The target is the bacterial peptide methionine sulfoxide reductase MsrB: MARTALRLKLIETLMAKRQADREENIMATVIKTDEEWRAQLTPLQYEVTRKAATERPGTGEYAFRFEPGVYRCVCCGTPLFASDTKFDAGCGWPSYFEPLDPANVREKRDISHGMIRTEVLCNVCDAHLGHVFPDGPKPTGLRYCINSASLSFEPLQPVQG

The starting design is an 88-residue minibinder: ESDLEFLRRLYRLAASQGMSPLEMLRQVAVIFARYLARRYYGDDDDDDDDAYLDYDEQQYFLRLMIEVYRENGVSEDEIDDARKQVDN

Predicted starting complex, target first:
Amino acid sequence: MARTALRLKLIETLMAKRQADREENIMATVIKTDEEWRAQLTPLQYEVTRKAATERPGTGEYAFRFEPGVYRCVCCGTPLFASDTKFDAGCGWPSYFEPLDPANVREKRDISHGMIRTEVLCNVCDAHLGHVFPDGPKPTGLRYCINSASLSFEPLQPVQG
Amino acid sequence: ESDLEFLRRLYRLAASQGMSPLEMLRQVAVIFARYLARRYYGDDDDDDDDAYLDYDEQQYFLRLMIEVYRENGVSEDEIDDARKQVDN
């Protein structure tokens, strides 16, 4: 009950901000040069988000964290996942059964090493986040398997009465 | 020849070339995708660059390769590391 009310309030706040950005006629795609990204990001963050590398399992900051909050794109700050959809998939990467806002992520077919997977990207800055698989829990049946190096965690603030 | 026997032969070749378990999963998957297409889907012309494993085929491939790795004494830790890096 409290988690659902908190999620709804968070979504409401984020949608109001998106509405304001739209009213300024700013449908921004964040575009930076490769040099600008390298200057902003750690080497691991850069390799993961801009070159689609995968961090080693079990090594990421968020692999085993479950405190309440929002996971934002490390590159552009876009809210991508909420803690209430995070679960332990046993794989060594942070996993979510759905994005906070489907409009903030994009899916793309990824054919490599003889396999098809579905890549998940930040829809604002094209950061590589990870992949989504059809072996997740209810309610979605989906597992968004995301690199910690693509995320920045923002803890929830206490709700003011 | 069974799908598992086919992978056993590929394992022996790859191991003789010094490939790690992860390298084997990545390279053998390409060969296995073509093998499945030819054996089960009516191979007639080689659109080899279009043969790839979908999710269910990937899981089948992984189950078989893990069995081959265990038969050949690959440690559980190395198997798990290789599987996770492919299944991400």

On the target, the site spans a strand-and-loop stretch from Ile111 to Arg117, a patch around Thr54, Pro57 and Trp93, and the region of His131, Asp135 and Arg143. The binder meets it with its second, fourth and fifth helices, the loop before the fourth, and its last residue. Every structure and binding effect here is a computational prediction, not a measurement.

## Round 1

Would you expect p.Gln85Tyr to help the binder engage the target? Yes, it is predicted to help. In the fifth helix, glutamine only grazes the target's Arg56, Pro57 and Trp93, whereas tyrosine rests against Thr54, Arg56 and Pro57. Its broad ring probably covers this patch better. Meanwhile, the binder's Asp87 trades its salt bridge with the target's Arg143 for a backbone hydrogen bond. The variant becomes the parent sequence, on which the next edits are made.

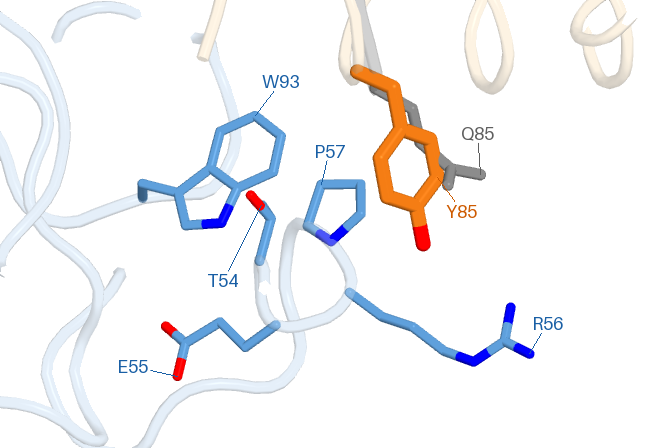
The p.Gln85Tyr edit, with the old side chain gray, the new one orange, and target residues including Thr54, Arg56 and Pro57 blue. The close-ups each come from a single predicted structure, whose polar contacts are dashed; only those that persist from model to model count as bonds in the text.

## Round 2

Are p.Tyr52Asp, p.Glu57Val and p.Asp87Trp likely to make the binder stickier? No, it is predicted to be far less sticky, with no reliable placement on the target. In the parent sequence, the loop's Tyr52 lies against the target's Ile111, Gly114, Met115 and Ile116, a poor setting for a charge. Bulky tryptophan might also crowd the target's Arg143, while the binder's Glu57 has no lasting contact to lose. Blame cannot be assigned, and all three edits are dropped.

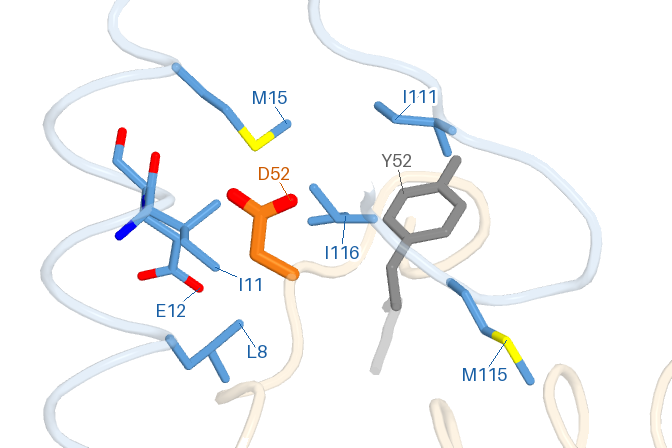
The p.Tyr52Asp edit near the target's Ile111, Met115 and Ile116.

## Round 3

Should we worry about p.Asp81Glu with p.Asp87Asn? No, together they are predicted to enhance binding. Both sit in the fifth helix. Asp81 makes no consistent contact, but the longer glutamate just reaches the target's Arg56. Asn87 keeps the backbone hydrogen bond to the target's Arg143 and removes a negative charge that, in the starting design, lies near the target's Asp135. Either change could contribute, and both carry forward.

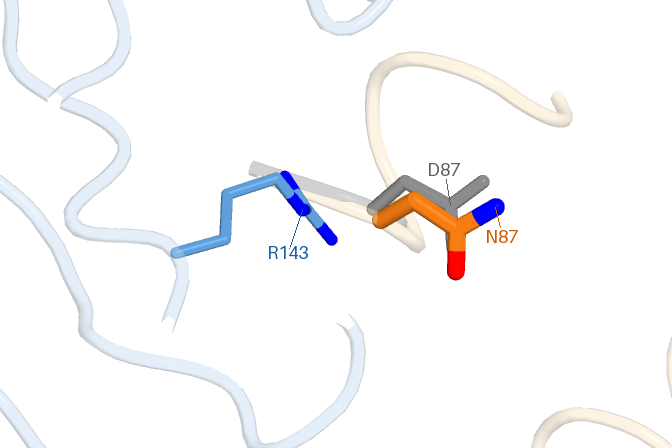
The p.Asp87Asn edit beside the target's Arg143.

## Round 4

Would you expect p.Leu53Asp and p.Lys84Arg to destabilise the complex? Yes, severe destabilisation is predicted, and no convincing complex forms. The binder's Leu53 ordinarily pairs its backbone with those of the target's Gly114 and Ile116, and aspartate may unsettle that loop. In the fifth helix, Lys84 lies along the target's Pro57, Cys91 and Trp93, where arginine's wider tip might fit poorly. Neither edit is kept.

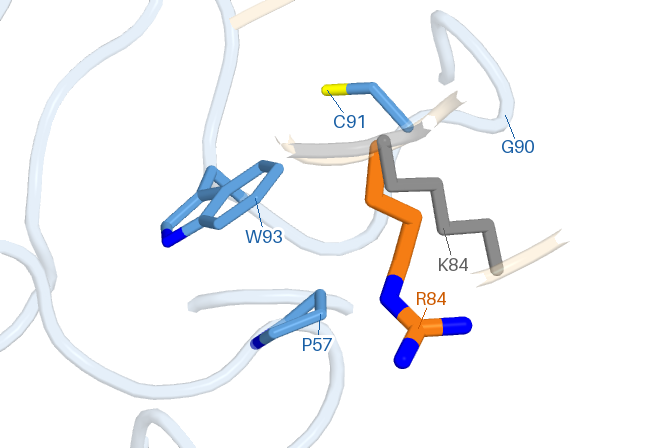
The p.Lys84Arg edit near the target's Pro57, Cys91 and Trp93.

## Round 5

Is the p.Tyr52Trp variant predicted to be the better binder? No, it is predicted to be comparable. Tryptophan in this loop touches the target's Ile111, Met115 and Ile116, just as tyrosine does. The surface seems to accept a larger ring without rewarding it, so the parent sequence stands.

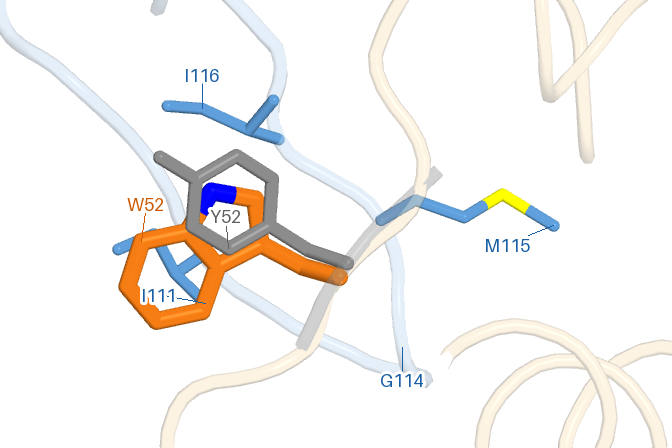
The p.Tyr52Trp edit beside the target's Ile111, Met115 and Ile116.

## Round 6

Would p.Leu53Met and p.Asn88Leu help the binder engage? No, they are predicted to hinder it greatly, leaving its position uncertain. The binder's terminal Asn88 hydrogen-bonds to the target's Thr54, touches Trp93, and bonds through its backbone to Arg117 and His131. Leucine has no polar side chain to offer there, and flexible methionine may support the backbone pairing at binder position 53 less well. Either could be responsible, and both are discarded.

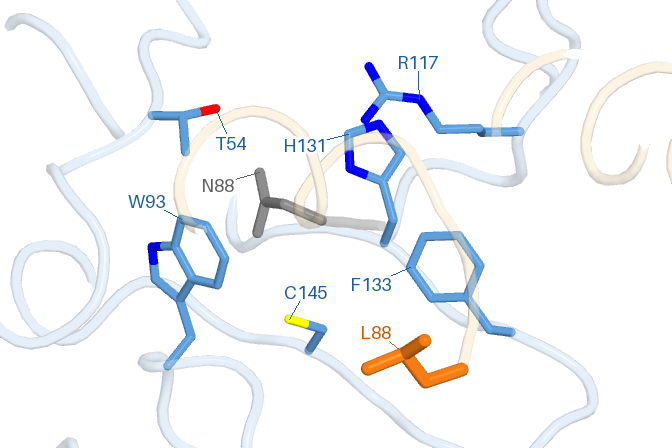
The p.Asn88Leu edit among the target's Thr54, Trp93, Arg117 and His131.

## Round 7

Are p.Val30Gln and p.Gln58Ile likely to make the binder stickier? No, the prediction is far weaker binding, without a dependable docked arrangement. Val30, in the second helix, contacts the target's His113. Gln58, in the fourth, leans on the target's Met115 and hydrogen-bonds to the backbone of Ile116. Isoleucine's side chain cannot make that bond, a plausible cost, although the polar replacement of Val30 may also matter. The parent sequence stays.

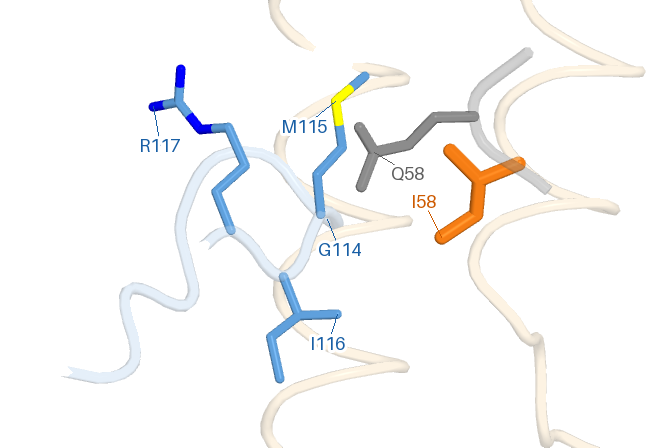
The p.Gln58Ile edit near the target's Met115 and Ile116.

## Round 8

Should we worry about p.Arg26Asn with p.Tyr52Ile? Yes, binding is predicted to worsen sharply, and the binder finds no secure placement. Arg26, in the second helix, rests on the target's His113, which asparagine may be too short to reach. Isoleucine keeps binder position 52 hydrophobic but changes the shape facing the target's Ile111, Met115 and Ile116. We cannot separate these effects, and neither edit survives.

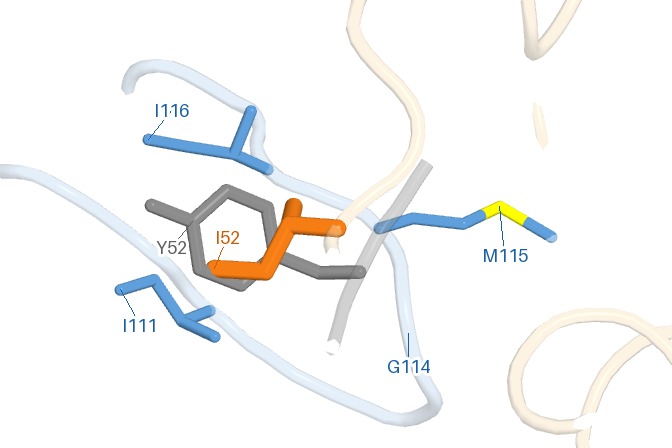
The p.Tyr52Ile edit beside the target's Ile111, Met115 and Ile116.

## Round 9

Would you expect p.Tyr52Val and p.Asp54Glu to destabilise the complex? No, the complex is predicted to be stabilised. Valine gives up tyrosine's contacts with the target's Ile111 and Met115, settling against Gly114 and Ile116. In the same loop, Glu54 only brushes the target's Ile116, as aspartate does. A ring is evidently optional at binder position 52, but the contacts do not reveal which edit helps. Both join the parent sequence.

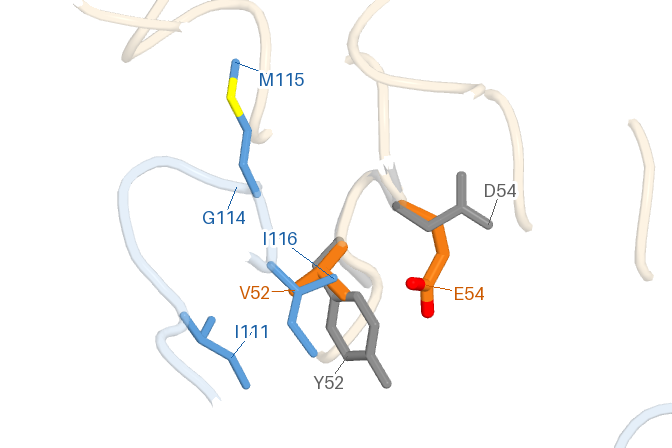
The p.Tyr52Val and p.Asp54Glu edits near the target's Gly114 and Ile116.

## Round 10

Is the p.Val86Met variant predicted to bind better? No, about equally well. Both side chains reach from the fifth helix to the target's Met115. The binder's Ala29, Leu53 and Phe61 lose contact with that residue, while its Glu81 gains a salt bridge to the target's Arg56. Gains and losses may cancel, and the edit is not adopted here.

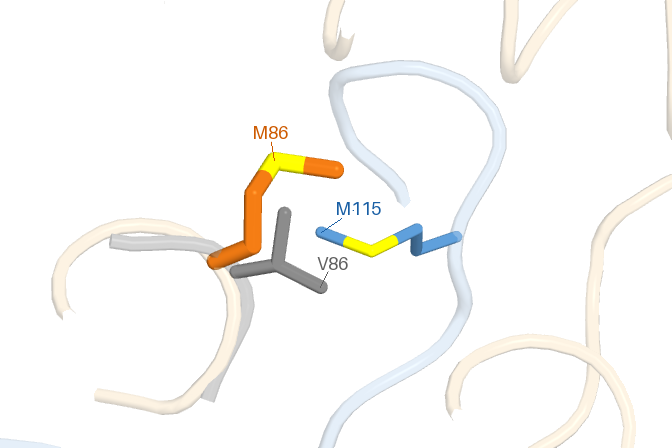
The p.Val86Met edit beside the target's Met115.

## Round 11

Would you expect p.Asn88Gln to help engagement? Yes, the prediction says it should. At the binder's terminus, glutamine still touches the target's Thr54 and Trp93 and keeps the backbone bond to His131. The hydrogen bonds to the target's Thr54 and Arg117 go, but it now contacts Cys145 and hydrogen-bonds to that residue's backbone. One extra carbon seems to bring the amide to a better partner. The edit is retained.

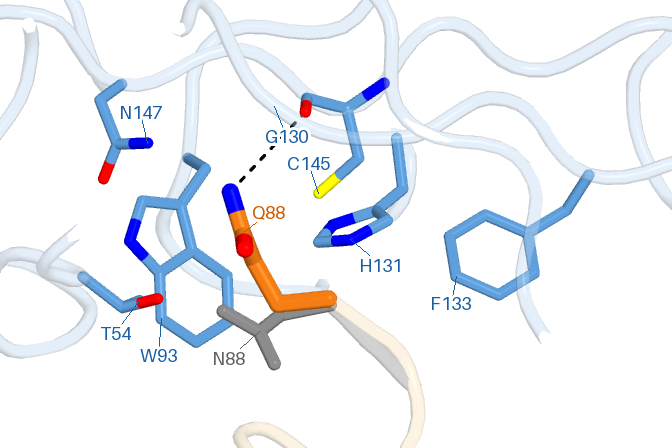
The p.Asn88Gln edit among the target's Thr54, Trp93, His131 and Cys145.

## Round 12

Are p.Ala15Asp and p.Lys84Met likely to make the binder stickier? No, predicted binding is essentially unchanged. Position 15, in the first helix, stays clear of the target. Met84 covers the target's Pro57, Cys91 and Trp93 as lysine does, suggesting that a long, slender chain matters here more than charge. The parent sequence remains as it is.

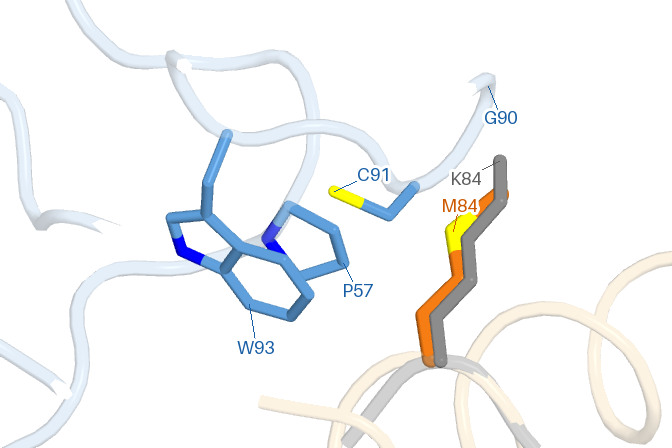
The p.Lys84Met edit beside the target's Pro57, Cys91 and Trp93.

## Round 13

Should we worry about p.Ala29Gly with p.Leu53Val? Yes, predicted binding is far worse, and the binder shifts position. Ala29, in the second helix, touches the target's Met115, whereas glycine merely skims Gly114. Val53 loses leucine's contact with the target's Met115 and the backbone pairing with Gly114 and Ile116. The binder's Val30 and Val52 also lose contacts. Glycine may loosen the helix, or branched valine may distort the loop. Both are left behind.

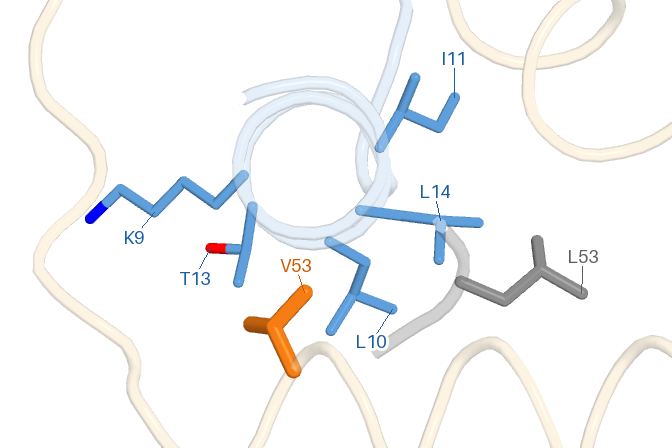
The p.Leu53Val edit, with the target's Lys9, Leu10, Ile11, Thr13 and Leu14.

## Round 14

Would you expect p.Asp47Tyr and p.Tyr85Glu to destabilise the complex? Yes, they are predicted to. Position 47, in the third helix, makes no sustained contact either way. Tyr85 covers the target's Thr54, Pro57 and Trp93, but glutamate only grazes Arg117. The binder's Gln88 also loses the target's Cys145, and its Ala29 loses the target's Met115. Given round 1, removing the ring is the likelier cause. Neither edit goes forward.

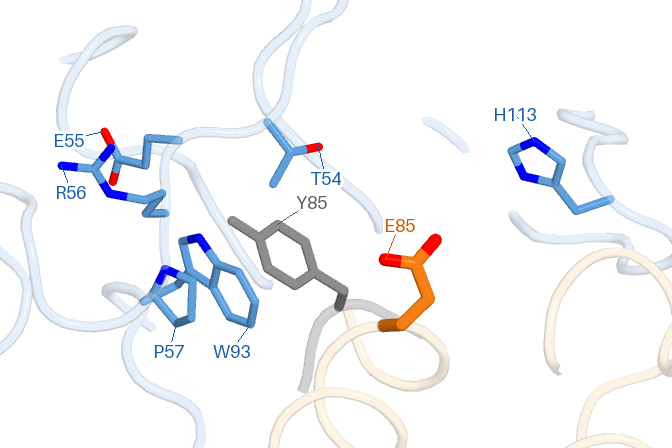
The p.Tyr85Glu edit near the target's Thr54, Pro57 and Trp93.

## Round 15

Is the variant with p.Leu53Glu and p.Glu81Asp predicted to bind better? No, far worse, with no credible bound arrangement. Glutamate puts a charge where the binder's Leu53 meets the target's Met115, and the shorter Asp81 may miss the salt bridge to the target's Arg56. Earlier designs dock with Asp81, so suspicion falls mainly on the loop edit. We keep the parent sequence.

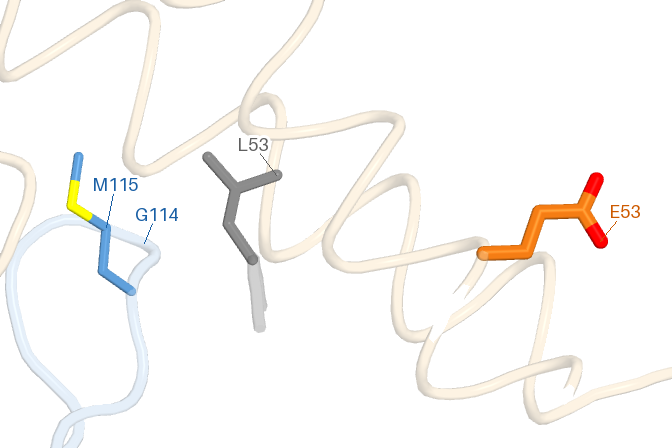
The p.Leu53Glu edit near the target's Gly114 and Met115.

## Round 16

Would p.Leu13Glu, p.Val28Ile and p.Val86Met help the binder engage? Yes, together they are predicted to help. Positions 13 and 28, in the first and second helices, have no persistent target contact before or after. Met86 replaces valine against the target's Met115, which the binder's Ala29, Leu53 and Phe61 again stop touching. That edit alone is neutral in round 10, and the contacts do not explain this gain. All three are kept.

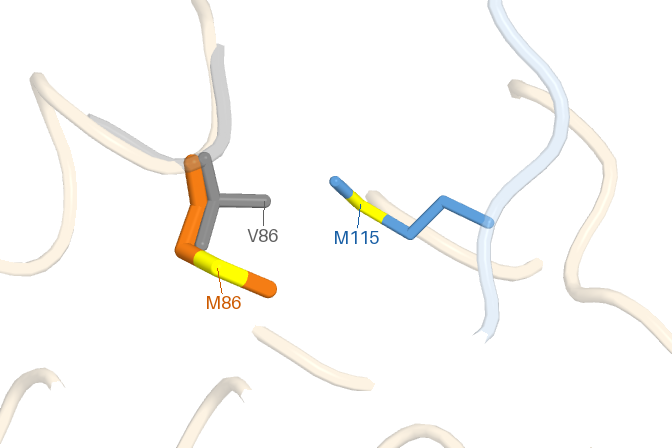
The p.Val86Met edit next to the target's Met115.

## What the target wants

Round 16 gives the best design overall, with a confidently modelled interface and far better predicted binding than the start: ESDLEFLRRLYREAASQGMSPLEMLRQIAVIFARYLARRYYGDDDDDDDDAVLEYDEQQYFLRLMIEVYRENGVSEDEIDEARKYMNQ

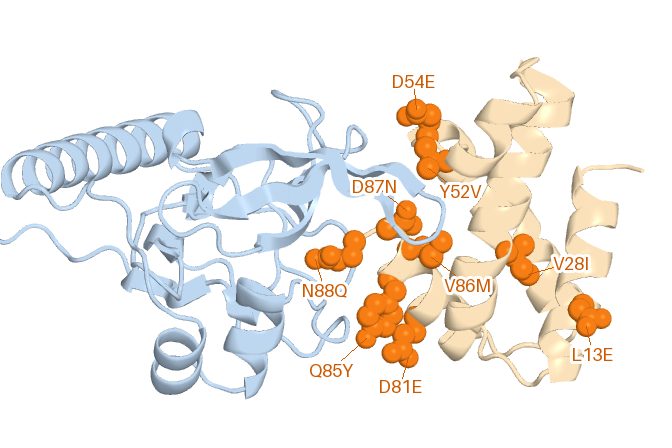
The final complex, with the target pale blue, the binder pale orange, and side chains that differ from the start as orange spheres.

The predictions favor tyrosine at binder position 85, over the target's Thr54, Pro57 and Trp93, and glutamine at 88, reaching the target's Cys145 backbone. Single edits support both choices. They also favor a slender lysine or methionine at 84, and accept valine or methionine at 86 against the target's Met115. Glu81 and Asn87, facing the target's Arg56 and Arg143, are favored as a pair, as are Val52 and Glu54 beside the target's Ile116.

The favored designs all preserve Leu53 and its backbone pairing with the target's Gly114 and Ile116. They also keep the binder's Gln58, Arg26 and Val30 along that stretch, and its untested Tyr55 against the target's Phe133, Pro134 and Asp135. The predictions argue against replacing Leu53, putting acids at binder positions 52 or 85, or exchanging the amides at 58 and 88 for hydrocarbon side chains, although each of these warnings comes from edits made in combination.